# Fitting a minibinder to a bacterial acetyltransferase

A lone tryptophan sits in a loop at the binding site of this bacterial acetyltransferase. The site also offers hydrophobic strands and helices, and a loop rich in glycine and lysine.

Target: MQNTIIQKAVNKDLNSILEITKDALNAMKTMNFHQWDENYPNEIVFQEDIQAQELYVFKENDEILGFICINEKFKPEFYKQVIFNKNYDDKAFYLHRLAVKQNAKGKGVAQKLLNFCENFALENHKASLRADTHSKNFPMNSLFKKLDFNFCGNFDIPNYQDPFLAYEKILNQKAF

Starting binder: MLTEEEKEILYKLKKFVEDPEEPTDEEEAMEVVLELYEKYVDGKLSSNLSKEDKEILEDAFDLFFGDYAVI

Structure prediction before any mutation:
């Protein structure tokens, strides 16, 4: 009936990813906050994510319904005020550029992508997931809390009126 | 402009609301759902939530906000 999969994004996925990104910008305007704009995330950012094999897409019947980037990259200048568990600084994955297609509501796409990232991190011997979102993105902040992410502080990005909130989830390591 | 699916889930949410004035548009519905979901996540909604109650709250959140999740 339905065929769903999470897999690495490829170059032919780029236009769908950009369409979802455009719709996410409109959704942020509806919620009266500005996390993304025309300069970020742009086509070059996603091309780099795809080339690095760090961008994953959720597909249902060959349609892309959402995506997320997972890697070891972060901007240290943003996180100076953030208190992550320092024992995991070398054992963390960072989550970036999550978005869900506008017509995919009711399908749990964001939660499924985040659960995938949790399992992916465990399979790669990582101890935590780290992410951030705009302070006015109340739905995403609530979802982080529901999924047992812990708040680790806020930070400012130049030219943004509102702070971003940072989160970390410590992952359970399984015995052999 | 609420869909039938949205109206059905909002009806199920009435048991969690002290003043069950029905929302009439998407914006009102989103406010109700987000407030209930935040209380649910914070453990402030009820100590007696059944498995079905939790599913209703999570389904409502995803229906109204699943495409607004952005990192």

Every structure and outcome here comes from prediction, with no affinity measured. Swaps always refer to the 71-residue binder, and each design is compared with the baseline, the best design so far.

## 1. p.Glu58Asp, p.Gly66Glu, p.Tyr68Gly

In binder helix 3, Glu58 pairs with target Lys146, Gly66 grazes target Val100, and Tyr68 rests on target Ala27 and Met31.

The swaps are expected to reduce affinity. Asp58 keeps the salt bridge and Glu66 hydrogen-bonds to the target backbone at Gly108–Ala110. Lost tyrosine packing and lost hydrogen bonds from binder Asp62 may outweigh that gain.

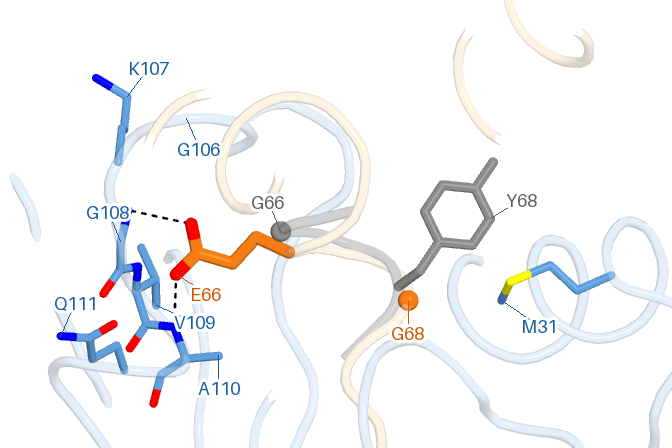
Swaps p.Gly66Glu and p.Tyr68Gly (old side chains gray, new orange) beside target Met31 and Gly106–Gln111 (blue). In every panel, a dashed line is a polar contact in that particular model; a bond that most other predictions lack is treated as absent in the text.

## 2. p.Asp67Ser, p.Tyr68Gly

Binder Asp67 lies against target Gln102 and Lys105, while Tyr68 covers target Ala27 and Met31.

This design scores below the baseline. No reliable pose emerges, so contacts cannot explain the result.

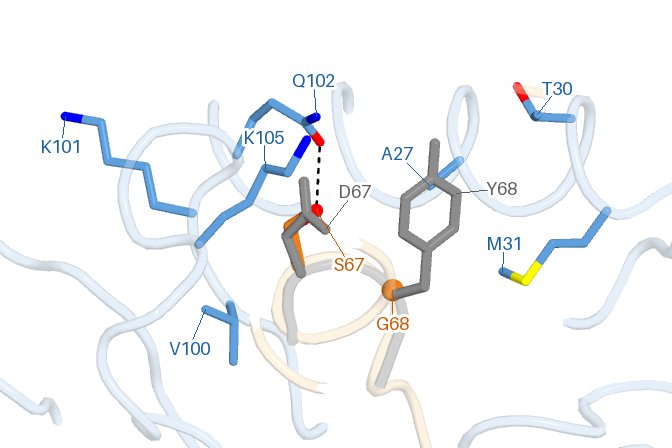
Swaps p.Asp67Ser and p.Tyr68Gly with target Ala27, Met31, Gln102 and Lys105.

## 3. p.Leu34Glu, p.Asp62Asn, p.Leu63Met

Leu34, in binder helix 2, skims target Phe138, and Leu63 skims target Lys105. Asp62 hydrogen-bonds to the target backbone at Gly106–Gly108.

The modelled interface deteriorates. Glu34 and Met63 pack more closely, but Asn62 loses the side-chain hydrogen bonds, suggesting that this target loop holds a carboxylate better than an amide.

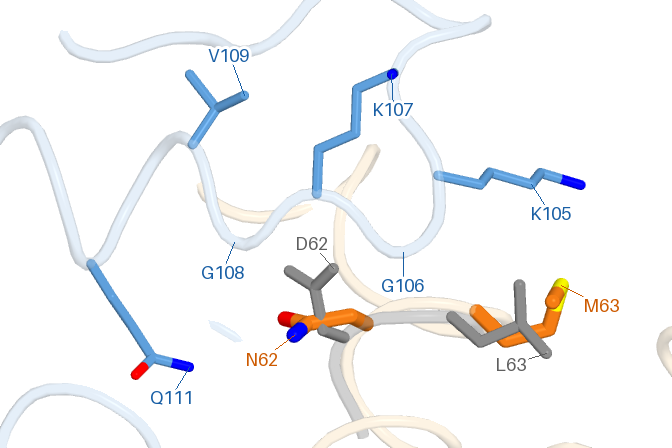
Swaps p.Asp62Asn and p.Leu63Met beside target Lys105–Val109.

## 4. p.Met30Leu, p.Asp42Ala, p.Leu63Ile

On binder helix 2, Met30 brushes target Met31 and Asp42 forms a salt bridge with target Lys145. Leu63 grazes target Lys105 and Gly106.

A much weaker binder is expected, and its placement is uncertain. Removing the salt bridge may contribute.

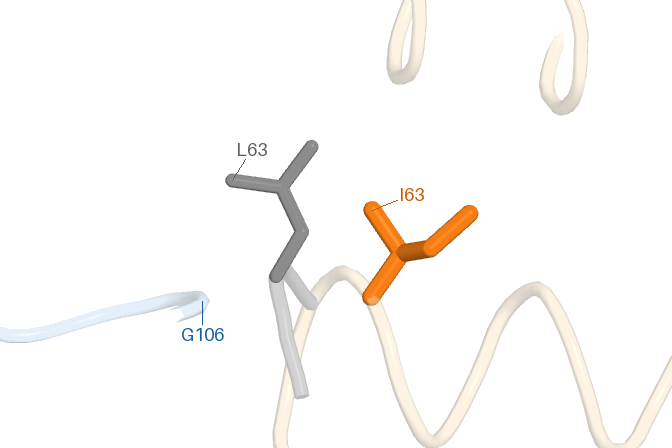
Swap p.Leu63Ile near target Gly106.

## 5. p.Tyr68Lys, p.Ile71Tyr

Tyr68 contacts target Ala27 and Met31. The binder's terminal Ile71 nestles among target Leu95, His96, Leu98, Ala131, Met140 and Phe144.

The pair is computed to be strongly unfavorable, with no dependable pose. Tyrosine may be too bulky and polar for that pocket, though its effect is not isolated.

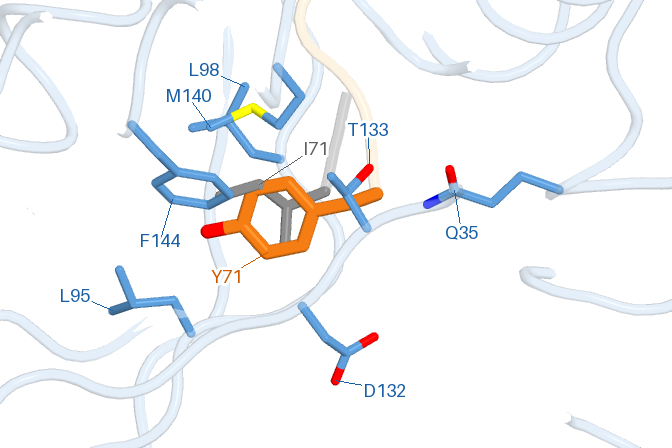
Swap p.Ile71Tyr with target Leu95, Leu98, Met140 and Phe144.

## 6. p.Lys54Glu, p.Asp62Ile, p.Gly66Glu

Along binder helix 3, Lys54 makes no lasting contact, Asp62 holds target Gly106–Gly108, and Gly66 just reaches target Val100.

The modelled interface improves, and this design becomes the baseline. The pose shifts: Ile62 meets target Ser142, Leu143 and Lys146, while Glu66 hydrogen-bonds to the backbone of target Gly106 and Gly108–Ala110. Glu54 stays free.

Backbone NH groups at the start of a helix suit a carboxylate. Design 1 also carries Glu66 but retains Asp62, so the acids there may compete for one site.

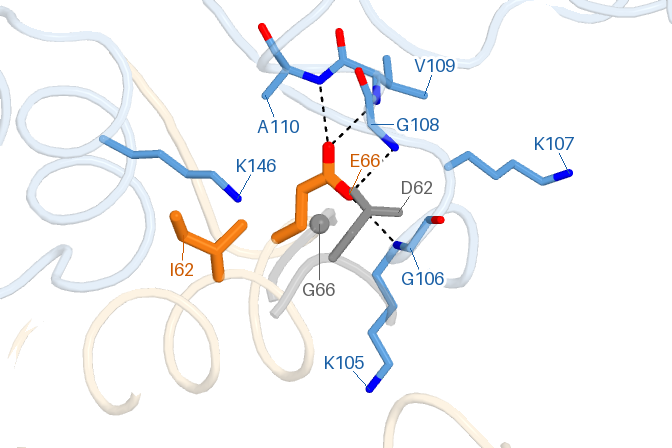
Swaps p.Gly66Glu and p.Asp62Ile with target Lys105–Ala110 and Lys146.

## 7. p.Phe65Tyr, p.Asp67Asn, p.Tyr68Gly

At the end of binder helix 3, Phe65 touches target Phe138 and Pro139, Asp67 engages target Val100, Gln102, Asn103 and Lys105, and Tyr68 covers target Ala27 and Met31.

These swaps are expected to enhance affinity and are carried forward. Tyr65 takes over target Met31, Asn67 retains target Gln102, and Gly68 keeps a backbone hydrogen bond to target Asn137. Binder Leu34 also settles against the methionine. This replacement packing may explain why Gly68 fares better than in designs 1 and 2.

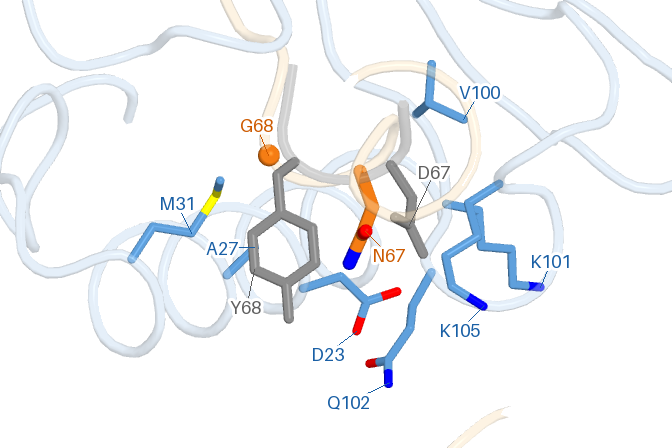
Swaps p.Asp67Asn and p.Tyr68Gly with target Ala27, Met31 and Gln102.

## 8. p.Glu58Thr, p.Phe61Trp

Binder Glu58 now touches target Ser142 and pairs with target Lys145. Phe61, a turn away, lies on target Phe138 and Pro139.

The design scores far below the baseline. Thr58 loses the salt bridge and Trp61 loses the proline contact; either could be responsible.

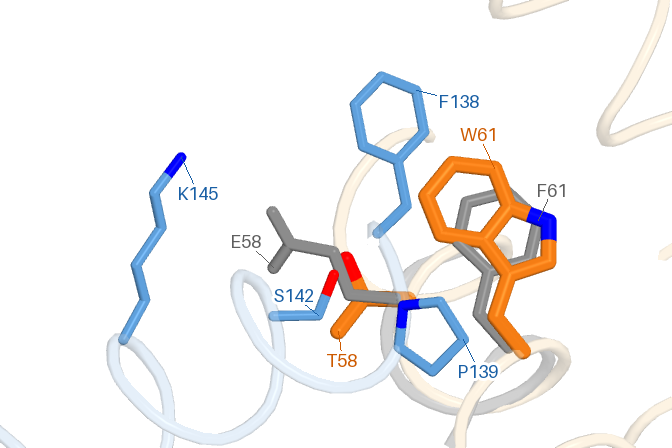
Swaps p.Phe61Trp and p.Glu58Thr with target Phe138, Pro139, Ser142 and Lys145.

## 9. p.Asn67Ile, p.Ile71Arg

Asn67 contacts target Gln102. Ile71 fills the hydrophobic pocket and pairs its backbone with target Arg97 and Leu98.

The swaps are expected to reduce affinity sharply. Ile67 moves to target Ala27 and Met31, while Arg71 forms a salt bridge with target Asp132. That bridge probably cannot repay the loss of isoleucine's packing.

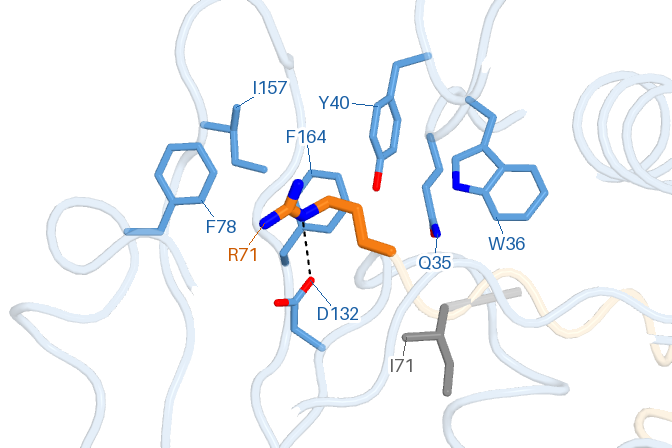
Swap p.Ile71Arg with target Gln35, Phe78, Asp132 and Phe164.

## 10. p.Glu58Asp, p.Phe61Ile

Binder Glu58 meets target Ser142 and Lys145, and Phe61 covers target Phe138 and Pro139.

The pair is computed to be favorable and joins the baseline. Asp58 keeps the salt bridge and hydrogen-bonds to target Ser142, as binder Tyr37 now does. Ile61 preserves the hydrophobic contacts. Smaller side chains may let the helices fit more closely.

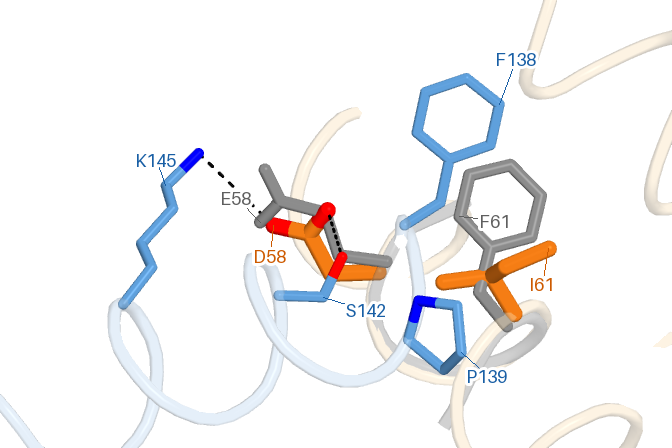
Swaps p.Glu58Asp and p.Phe61Ile with target Phe138, Pro139, Ser142 and Lys145.

## 11. p.Glu26Ser, p.Val70Ala

Glu26, in binder helix 2, pairs with target Lys105. In the binder's tail, Val70 sits among target Met28, Gln35, Trp36 and Ala99.

The modelled interface deteriorates markedly. Ser26 loses contact, and Ala70 packs only against the tryptophan. Both lost charge pairing and reduced burial plausibly matter.

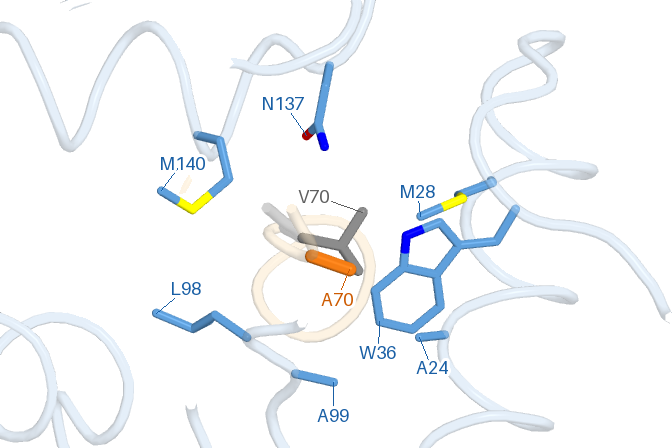
Swap p.Val70Ala with target Met28, Trp36 and Ala99.

## 12. p.Leu49Pro, p.Tyr65Asn, p.Ala69Leu

Leu49 occupies a binder loop without stable target contact. Tyr65 touches target Met31 and Pro139, and the tail's Ala69 touches target Pro139 and Met140.

This is expected to be a far weaker binder. Pro49 stays free and Asn65 keeps its partners. Leu69 extends to target Ala110 and Leu143, perhaps crowding binder Glu66, which loses hydrogen bonds to target Val109 and Ala110.

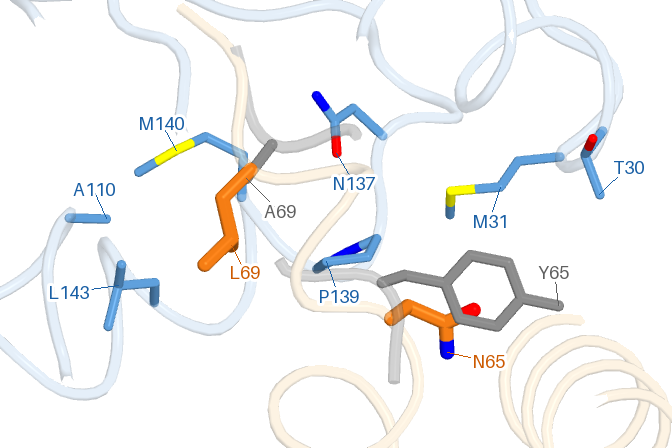
Swaps p.Ala69Leu and p.Tyr65Asn with target Met31, Ala110, Pro139 and Leu143.

## 13. p.Asp58Pro, p.Asp59Gly, p.Ala69Thr

Binder Asp58 and Asp59 pair with target Lys145 and Lys146, respectively. Ala69 rests on target Pro139 and Met140.

The combination is computed to be highly unfavorable, and no convincing pose forms. Proline and glycine remove the charges and may destabilize helix 3.

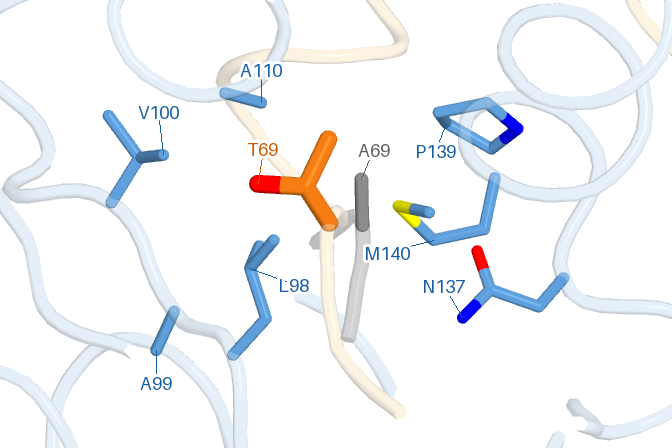
Swap p.Ala69Thr with target Ala110, Pro139 and Met140.

## 14. p.Tyr37Phe, p.Ile62Tyr, p.Asn67Arg

Tyr37, on binder helix 2, contacts target Phe138 and hydrogen-bonds to target Ser142. Ile62 meets target Ser142 and Leu143, and Asn67 meets target Gln102.

The result scores well below the baseline. Phe37 loses the hydrogen bond, Tyr62 shifts toward target Pro139, and Arg67 keeps its partner. Binder Asp59 loses its salt bridge, possibly because the larger Tyr62 displaces the helix.

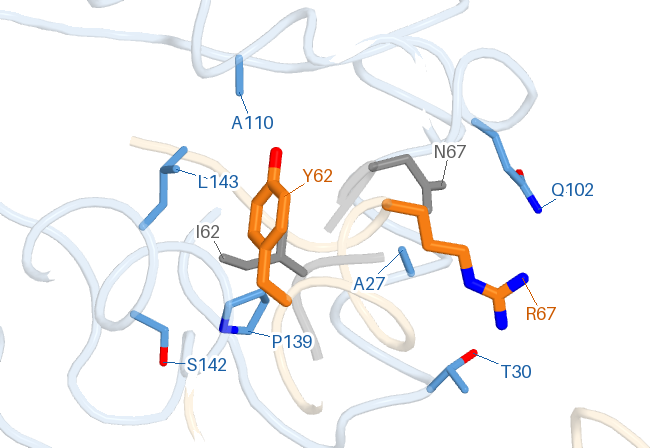
Swaps p.Asn67Arg and p.Ile62Tyr with target Gln102, Pro139 and Leu143.

## 15. p.Glu26Lys, p.Glu66Pro, p.Ala69Gly

Binder Glu26 pairs with target Lys105, Glu66 hydrogen-bonds to target Gly106, Val109 and Ala110, and Ala69 contacts target Pro139 and Met140.

Greatly reduced affinity is expected. Lys26 faces a like charge, Pro66 loses the hydrogen bonds, and the tail slips, pairing Gly69 with target Leu98. Repulsion and backbone distortion are both plausible causes.

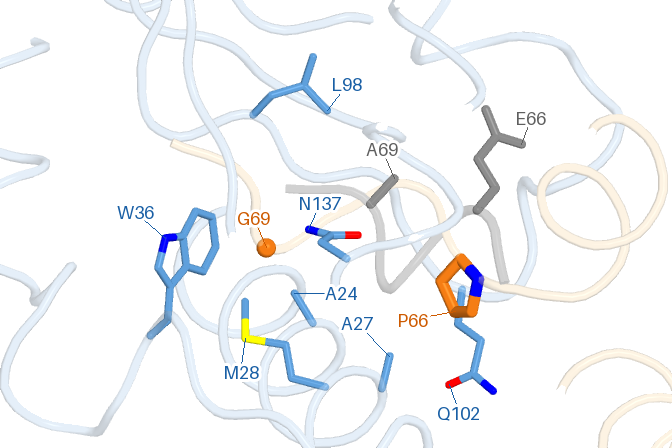
Swaps p.Glu66Pro and p.Ala69Gly with target Leu98, Gln102 and Asn137.

## 16. p.Leu34Arg, p.Glu54Pro, p.Ala69Ser

Binder Leu34 spans target Met31 and Phe138, Glu54 grazes target Lys145, and Ala69 lies against target Pro139 and Met140.

The modelled interface deteriorates substantially. Arg34 loses target Phe138 and Ser69 loses target Pro139. Polar groups probably suit these nonpolar surfaces poorly, and Pro54, making no contact, may strain its helix.

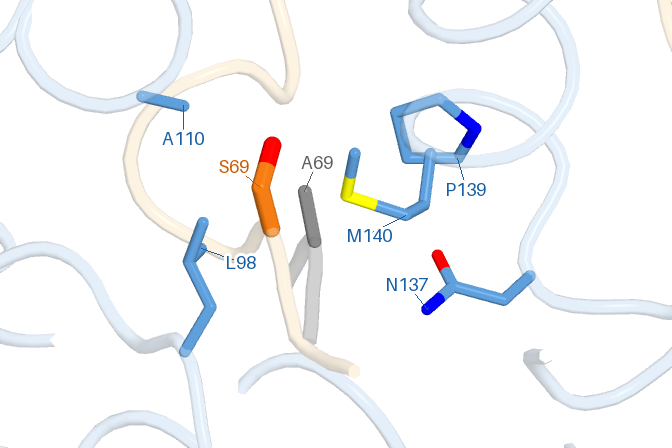
Swap p.Ala69Ser with target Asn137, Pro139 and Met140.

## 17. p.Tyr37Ile, p.Asn67Phe, p.Val70Leu

Binder Tyr37 engages target Phe138 and Ser142, Asn67 touches target Gln102, and Val70 fits beside target Met28 and Trp36.

A much weaker binder is predicted, without a trustworthy pose. Leucine might overfill the valine's niche, but there are no contacts to confirm this.

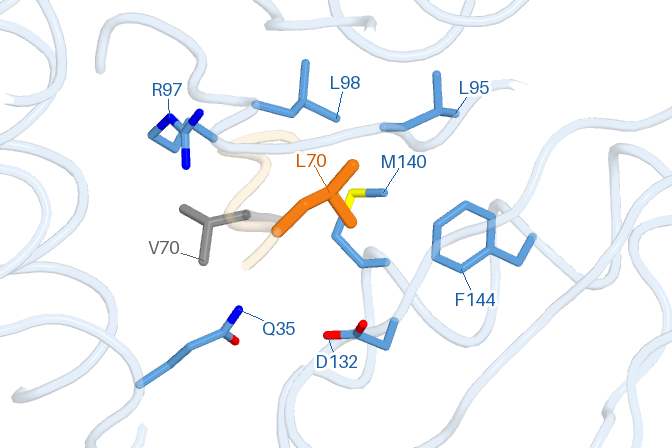
Swap p.Val70Leu with target Gln35, Leu95, Leu98 and Met140.

## 18. p.Tyr37Phe, p.Glu66Gly, p.Asn67Asp

Binder Tyr37 hydrogen-bonds to target Ser142, and Glu66 to target Gly106, Val109 and Ala110. Asn67 touches target Gln102.

The design scores about level with the baseline, which is retained. Phe37 and Gly66 lose those hydrogen bonds. Asp67 adds packing against target Val100 and Lys105 and a hydrogen bond to the backbone of target Asn103, while binder Tyr40 bonds to target Lys145. These gains may offset the losses.

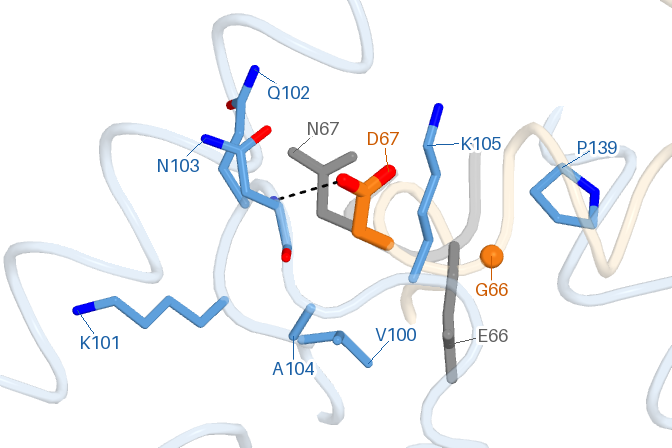
Swaps p.Glu66Gly and p.Asn67Asp with target Val100–Lys105.

## What the target wants

Design 10 is the best overall. It accumulates the swaps of designs 6, 7 and 10, and is expected to be a far stronger binder than the start, with a confidently predicted interface.

Final binder: MLTEEEKEILYKLKKFVEDPEEPTDEEEAMEVVLELYEKYVDGKLSSNLSKEDEEILDDAIILFYENGAVI

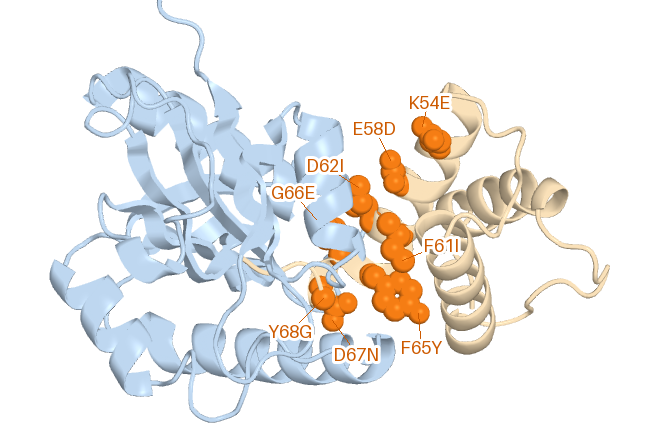
The final complex, with the target pale blue, the binder pale orange and side chains that differ from the start as orange spheres.

The predictions favor a closely fitted hydrophobic binder tail: Ile71 in the pocket around target Leu95, Leu98 and Phe144, Val70 against target Trp36, and a small Ala69 on target Pro139 and Met140. Every design altering this tail scores far lower, although each also carries other swaps.

They also favor nonpolar packing from binder Leu34, Tyr37, Ile61, Ile62 and Tyr65 across target Met31, Phe138, Pro139 and Leu143. Around that patch, acids at binder positions 26, 58 and 59 complement target Lys105, Lys145 and Lys146. Binder Glu66 suits the backbone of the target's glycine-rich loop and adjoining helix, but appears dispensable when other contacts, such as those of binder Asp67, compensate.

The models argue against resizing or charging the tail's side chains, placing tryptophan at binder position 61 or tyrosine at 62, removing the acids that pair with lysines, and introducing proline into helix 3.